Scientist: The target is the replicative helicase inhibitor G39P N-terminal domain-containing protein.

Target sequence: MITRSDALDIMTAVIAAHPRTAPRWHDDPDAARATADIWAKMFNRHNLAAPDILEAVIVRAADTPQTAPEPGELVAAARQIRQDRASREQGDRDQRALHEAKIDRKIANFAGNFGMEIDGPIR

Starting nanobody, numbered sequentially along the chain: QLQLVESGGGLVQAGGSLRLSCTASGSSNFMGWFRQGPGKEREFVAYIDWVVGSTYYADSVKGRFTISRDNAKNTLYLQMNSLKSEDTAVYYCAAGRFPLPEEFNVWGKGTRVTVSS

Colleague: All structures and outcomes here are computed predictions, plausible but unconfirmed by measurement.

Scientist: The first design makes the binder edits Y47H and L100A. Y47 hydrogen-bonds to target H26 and rests against it, while L100 touches target P29 and R33. What happens?

Colleague: Predicted binding is greatly reduced, so the starting design remains the current lead. The variant has no reliable placement on the target. Alanine may give up useful nonpolar contact, but the two edits cannot be judged separately.

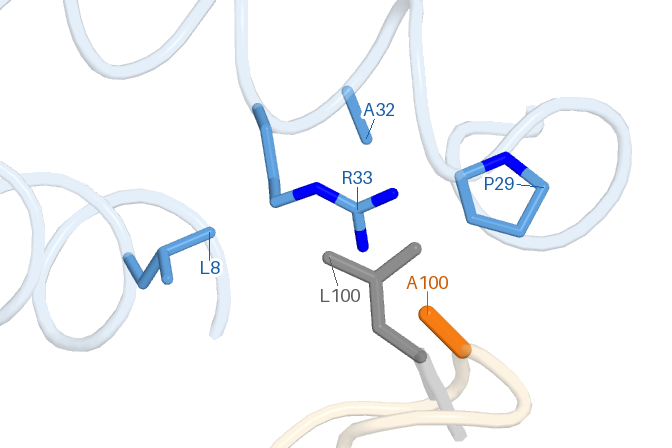
Binder edit L100A beside target L8, P29, A32 and R33, with the old side chain gray, the new one orange and target residues blue. Each close-up shows one of several predicted models, with close polar atoms joined by dashes; some don't hold up in repeat predictions, and the text doesn't count them.

Scientist: What about R97F with F98Y? R97 forms a salt bridge with target D9, hydrogen-bonds to S5 and T12, and touches L8. F98 lies against target L8, M11, T12, I15 and W25.

Colleague: That design ranks far worse, and its binding mode is uncertain. Phenylalanine cannot replace arginine's charge, and tyrosine brings a hydroxyl to a largely nonpolar patch. Either could be costly.

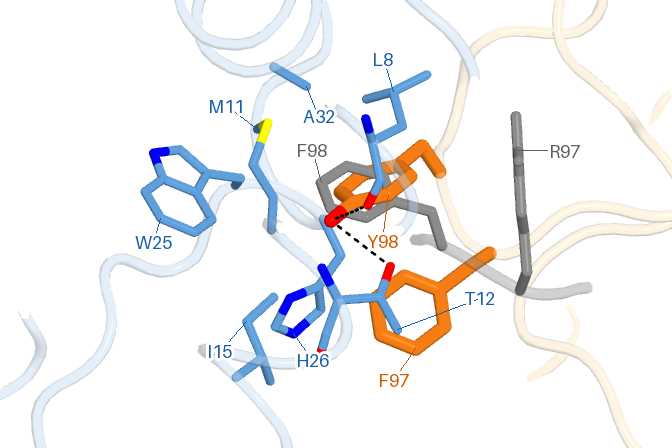
R97F and F98Y, with target residues including L8, M11, I15 and W25.

Scientist: Next come Y47L and Y56E. Both tyrosines touch target H26, Y47 with a hydrogen bond, and Y56 also reaches target R24.

Colleague: The modelled interaction gets stronger, and this becomes the current lead. Neither new residue keeps a steady contact, but the binder shifts. Its F30 and F98 now meet target H26, and the R97 backbone hydrogen-bonds to that histidine. Binder V52 leaves target P19, while R97 and F98 lose their contacts with target T12. Removing the bulky rings may let the binder settle better around H26.

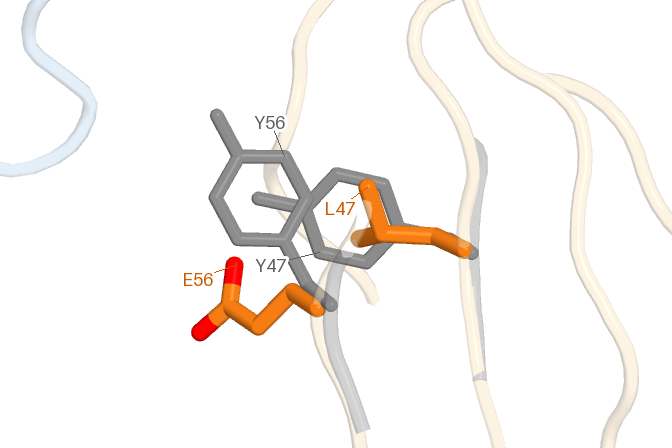
Y47L and Y56E, with the old binder laid onto the new pose and no target residue close enough to draw.

Scientist: From there, how do N29S and E102D fare? N29 only grazes target H26, and E102 forms salt bridges with target R4 and R33.

Colleague: The result is expected to be a much weaker binder, with no dependable pose. Aspartate keeps the charge but is one carbon shorter, so it may fail to span both arginines. N29S could contribute too.

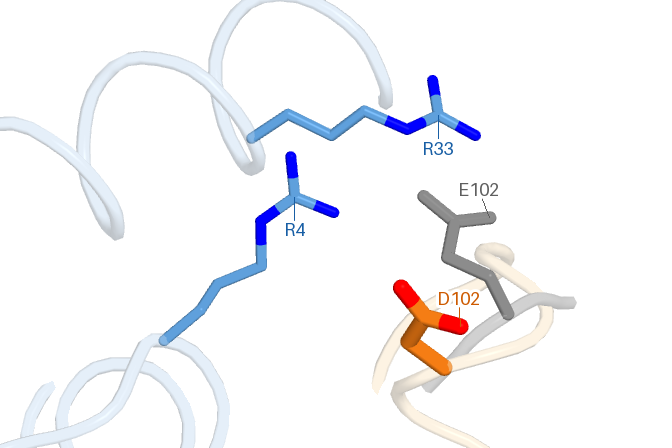
E102D overlaid on the earlier pose, with target R4 and R33.

Scientist: And L100W with E103Q? L100 sits against target L8, P29 and R33. E103 touches target R4 and L8, forming a salt bridge with the arginine.

Colleague: It ranks far below the current lead, and no convincing complex emerges. Tryptophan may be too large for the leucine's space, and glutamine lacks the charge that pairs with target R4.

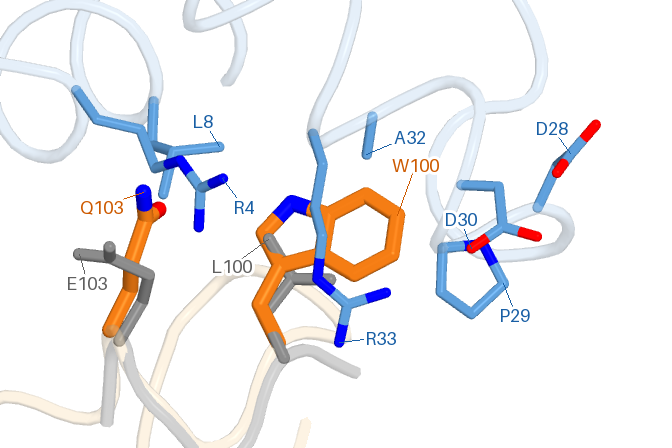
L100W and E103Q on the earlier pose, with target residues including R4, L8, P29 and R33.

Scientist: Suppose the edits are F30S and L100I. F30 leans on target H26, and L100 again has target L8, P29 and R33 as neighbours.

Colleague: Predicted binding is improved, and both edits join Y47L and Y56E in the current lead. S30 has no lasting contact, while I100 rests on target A32 and R33. Binder N29 and D49 now touch target H26, with D49 gaining a hydrogen bond to it as the R97 backbone loses one. The small serine may make room for this arrangement, though isoleucine's fit against the helix could matter as much.

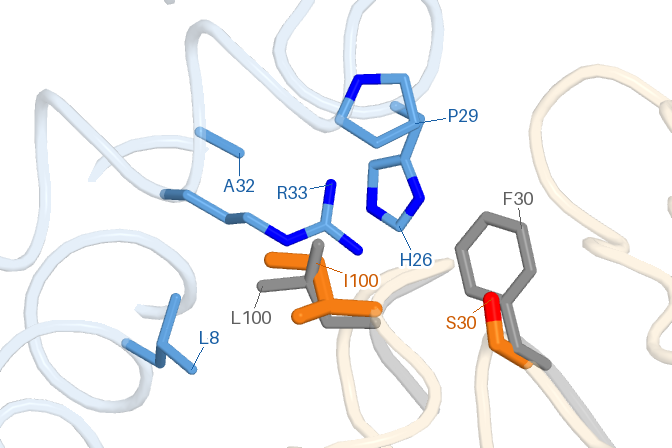
F30S and L100I, with target L8, H26, P29, A32 and R33.

Scientist: What do D49S and V51S do? Both original residues contact target H26, and D49 supplies that hydrogen bond.

Colleague: The modelled interaction gets much weaker. S49 hardly reaches target H26, and S51 hydrogen-bonds to target D27 instead. Binder V52 also loses H26, while R97 gives up its hydrogen bonds to target S5 and touches T12. The new contacts apparently cannot make up for loosening the cluster around the histidine.

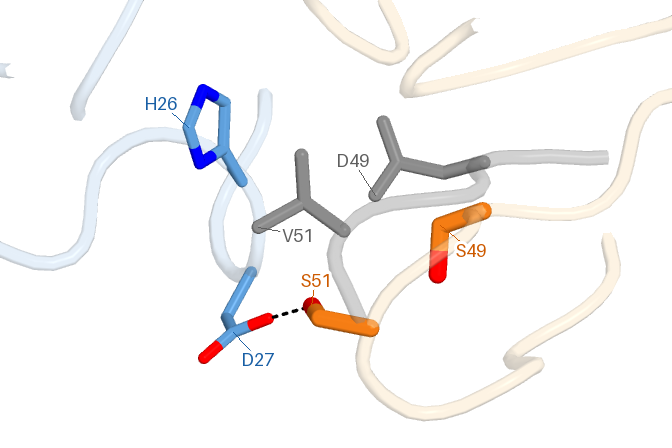
D49S and V51S beside target H26 and D27.

Scientist: How about R97K and E103D? R97 hydrogen-bonds to the side chain and backbone of target S5 and pairs with D9. E103 pairs with target R4 and touches L8.

Colleague: This design ranks worse, so the current lead stays. D103 keeps the same partners. K97 retains the salt bridge to target D9 and touches T12, but the bonds to S5 disappear. That suggests charge alone is insufficient: arginine's branched tip can donate hydrogen bonds over a wider area. The shorter acid may also cost something.

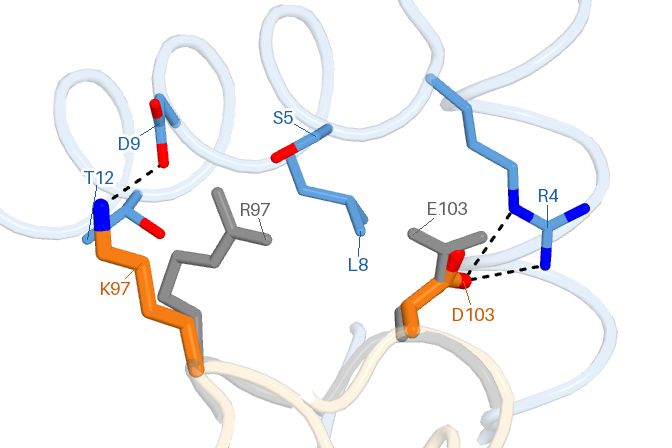
R97K and E103D, with target R4, S5, L8, D9 and T12.

Scientist: Another design combines V51S with P99F. V51 touches target H26, and P99 lies against both H26 and P29 of the target.

Colleague: Predicted binding drops sharply. F99 keeps only target P29, and S51 just brushes H26. Binder N29 and V52 lose that histidine too, and D49 loses its hydrogen bond, although R97 gains contact with target L8. Proline may hold the loop in a useful shape, but V51S appears in both designs that loosen this cluster and may share responsibility.

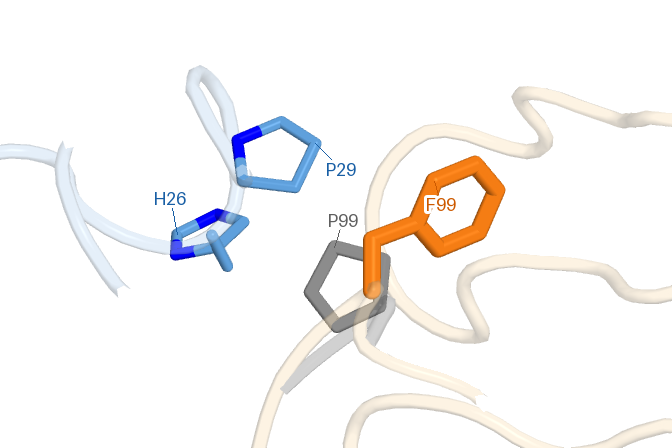
P99F next to target H26 and P29.

Scientist: What follows from V52D and R97T? V52 contacts target H26, while R97 holds target S5 and D9.

Colleague: A far weaker binder is expected, and its position is unresolved. Threonine has neither arginine's reach nor its charge. Aspartate also replaces a nonpolar contact with a charge that might repel binder D49.

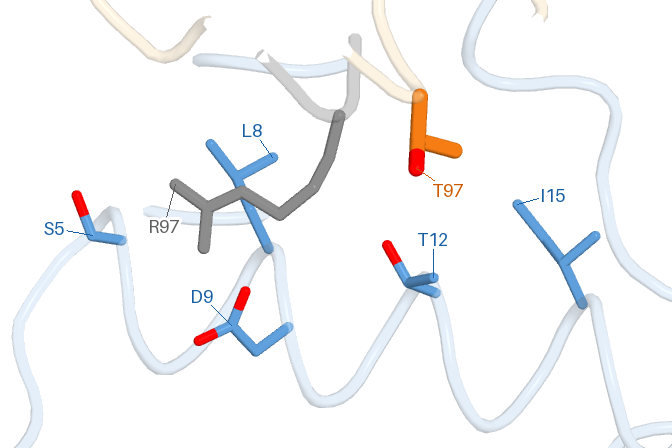
R97T with target S5, L8, D9, T12 and I15.

Scientist: Then take I100V and E102I. I100 touches target A32 and R33, and E102 bridges target R4 and R33.

Colleague: They rank far worse, without a trustworthy pose. Isoleucine cannot form the glutamate's salt bridges, which seems the likelier problem, though the smaller valine may also lose some packing.

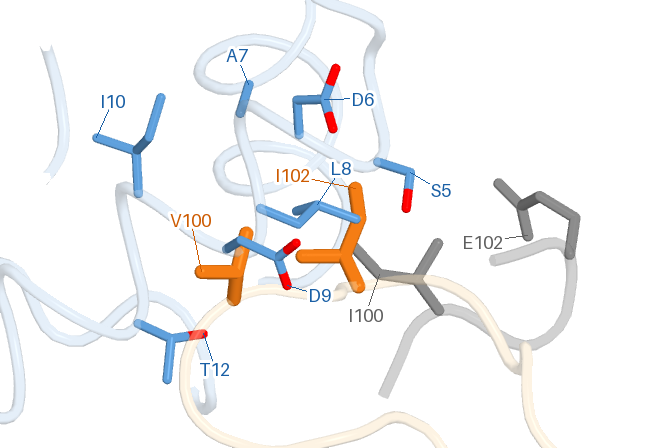
I100V and E102I superimposed on the earlier pose, with target residues including S5, L8, D9 and T12.

Scientist: And V52I together with I100N? V52 rests on target H26, and I100 on target A32 and R33.

Colleague: Predicted binding is much reduced, and no new contacts can be assigned with confidence. Polar asparagine probably suits alanine and the carbon stem of arginine poorly. The extra bulk at binder position 52 might also crowd the histidine.

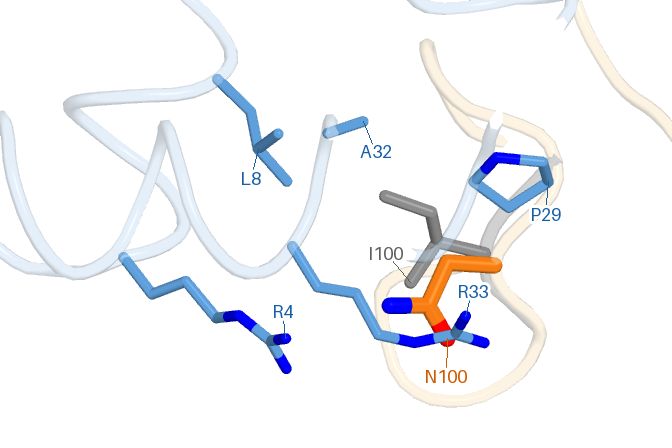
I100N on the earlier pose, with target R4, L8, P29, A32 and R33.

Scientist: What about V52K and F98Q? V52 meets target H26, while F98 touches target L8, M11, I15, W25 and H26.

Colleague: The modelled interaction weakens greatly, leaving no clear docking position. Glutamine is probably a poor substitute for a phenyl ring on that hydrophobic surface, and lysine adds length and charge where a compact valine sat.

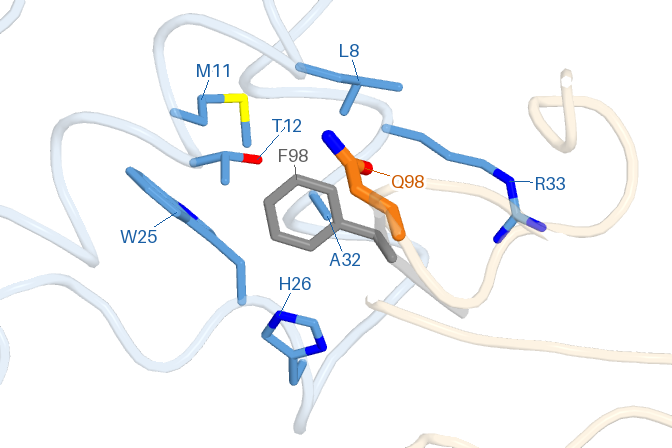
F98Q overlaid on the earlier pose, with target residues including L8, M11, W25 and H26.

Scientist: Now consider R97A with N105Y. R97 engages target S5 and D9, whereas N105 has no consistent target contact.

Colleague: This ranks far behind the current lead and cannot be placed reliably. Alanine removes the group responsible for the salt bridge and hydrogen bonds, a plausible cause, although an effect of the tyrosine cannot be excluded.

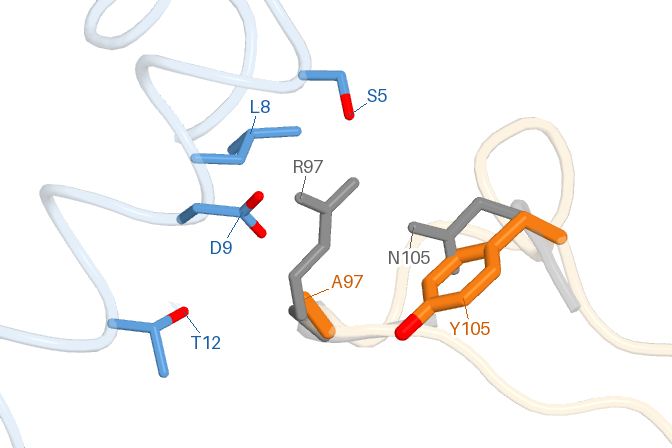
R97A and N105Y, with target S5, L8, D9 and T12.

Scientist: How do F98I and P99Y fare? F98 covers target L8, M11, I15, W25 and H26, and P99 adjoins target H26 and P29.

Colleague: The design is expected to bind much more weakly, and its orientation is uncertain. Isoleucine is hydrophobic but may not cover the patch as a flat ring does. Replacing proline could also free the loop to adopt other shapes.

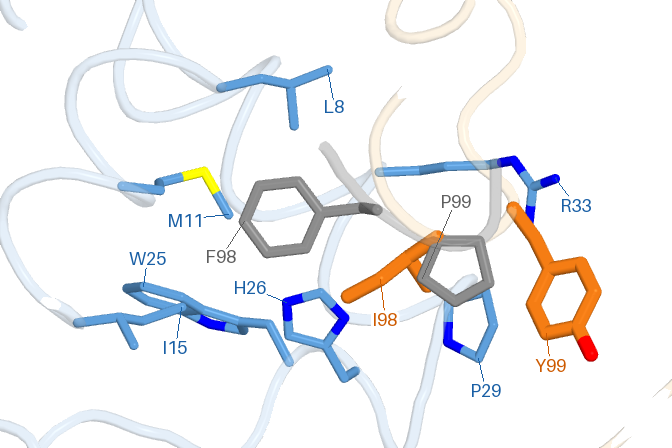
F98I and P99Y on the earlier pose, with target residues including M11, W25, H26 and P29.

Scientist: And F98W with P101S? F98 occupies that same patch around target M11 and W25, while P101 only skims target R33.

Colleague: Predicted binding falls steeply, with no well-defined complex. Tryptophan's larger ring may not fit. P101 might support the loop's shape despite its minimal contact, so the contacts alone cannot settle the cause.

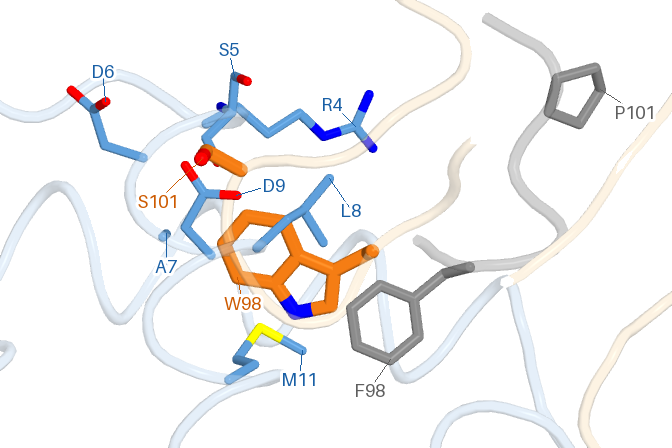
F98W and P101S superimposed on the earlier pose, with target residues including R4, S5, L8 and M11.

Scientist: What happens with D49T and E103Q? D49 hydrogen-bonds to target H26, and E103 touches target L8 while pairing with R4.

Colleague: The ranking is much worse, and the pose is too uncertain to interpret. Both edits remove a negative charge. Glutamine cannot keep the salt bridge, and threonine may be a poorer partner for the histidine.

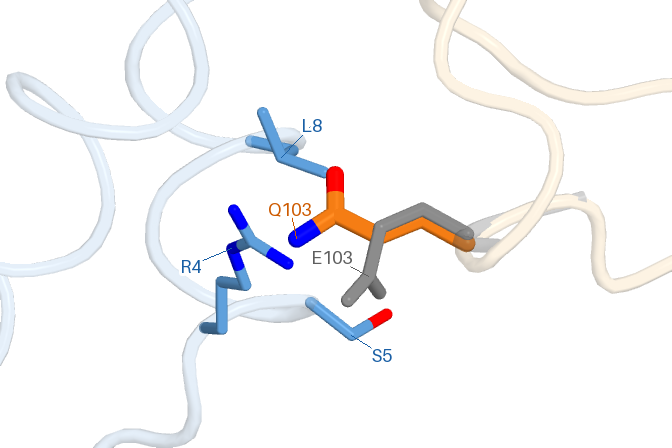
E103Q on the earlier pose, with target R4, S5 and L8.

Scientist: How about R97S and F98Q? R97 bonds to target S5 and D9, and F98 contacts target L8, M11, I15, W25 and H26.

Colleague: The modelled interaction is far weaker, with no credible placement. These neighbouring edits probably remove a polar anchor and a hydrophobic anchor together, so the current lead is kept.

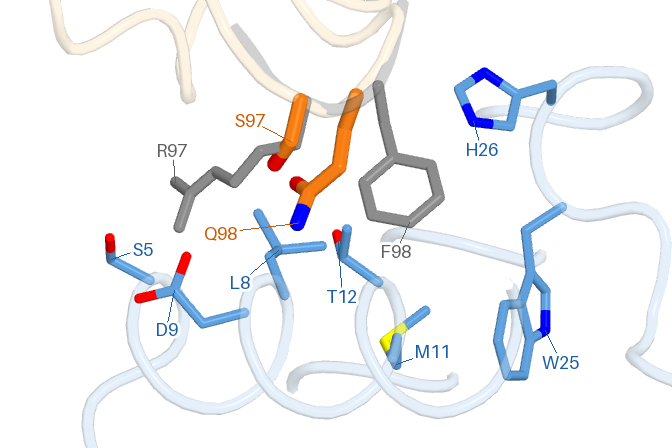
R97S and F98Q overlaid on the earlier pose, with target residues including S5, D9, M11 and W25.

Scientist: Which design is best overall?

Colleague: The one carrying F30S, Y47L, Y56E and L100I. It ranks far better than the start, and its interface is predicted with confidence. The edits arrived in pairs, so none earns individual credit.

Final sequence: QLQLVESGGGLVQAGGSLRLSCTASGSSNSMGWFRQGPGKEREFVALIDWVVGSTEYADSVKGRFTISRDNAKNTLYLQMNSLKSEDTAVYYCAAGRFPIPEEFNVWGKGTRVTVSS

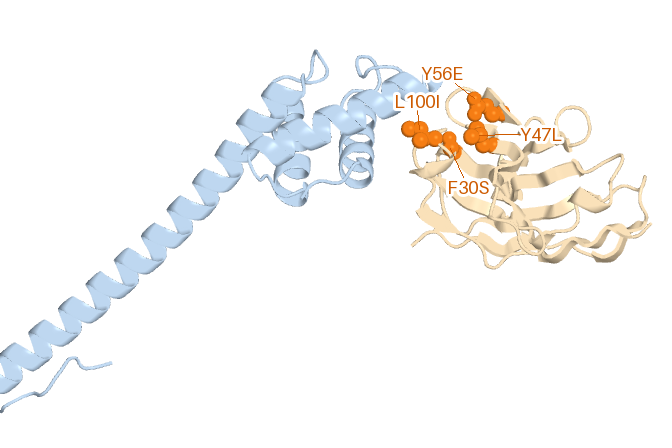
The whole final complex, with the target pale blue, the binder pale orange and side chains that differ from the start as orange spheres.

Scientist: So what does this target want from a binder?

Colleague: The predictions favor a loop that combines charge pairing with closely fitted nonpolar contact. On the binder, that means arginine at 97 for target S5 and D9, and phenylalanine at 98 for target L8, M11, I15, W25 and H26. Proline at 99 meets target H26 and P29, and isoleucine at 100 meets target A32 and R33. Glutamates at 102 and 103 pair with target R4, the former also with R33.

They also favor surrounding target H26 with binder N29, D49, V51 and V52, the aspartate providing a hydrogen bond and the valines compact packing. At binder positions 30, 47 and 56, the best design has smaller residues in place of aromatic rings that once touched the target, so an existing contact is not always worth keeping.

The changes to avoid, as far as paired edits can show, are neutralizing or shortening the charged contact residues, replacing F98 or the loop prolines, and putting polar or much bulkier side chains at the nonpolar contacts.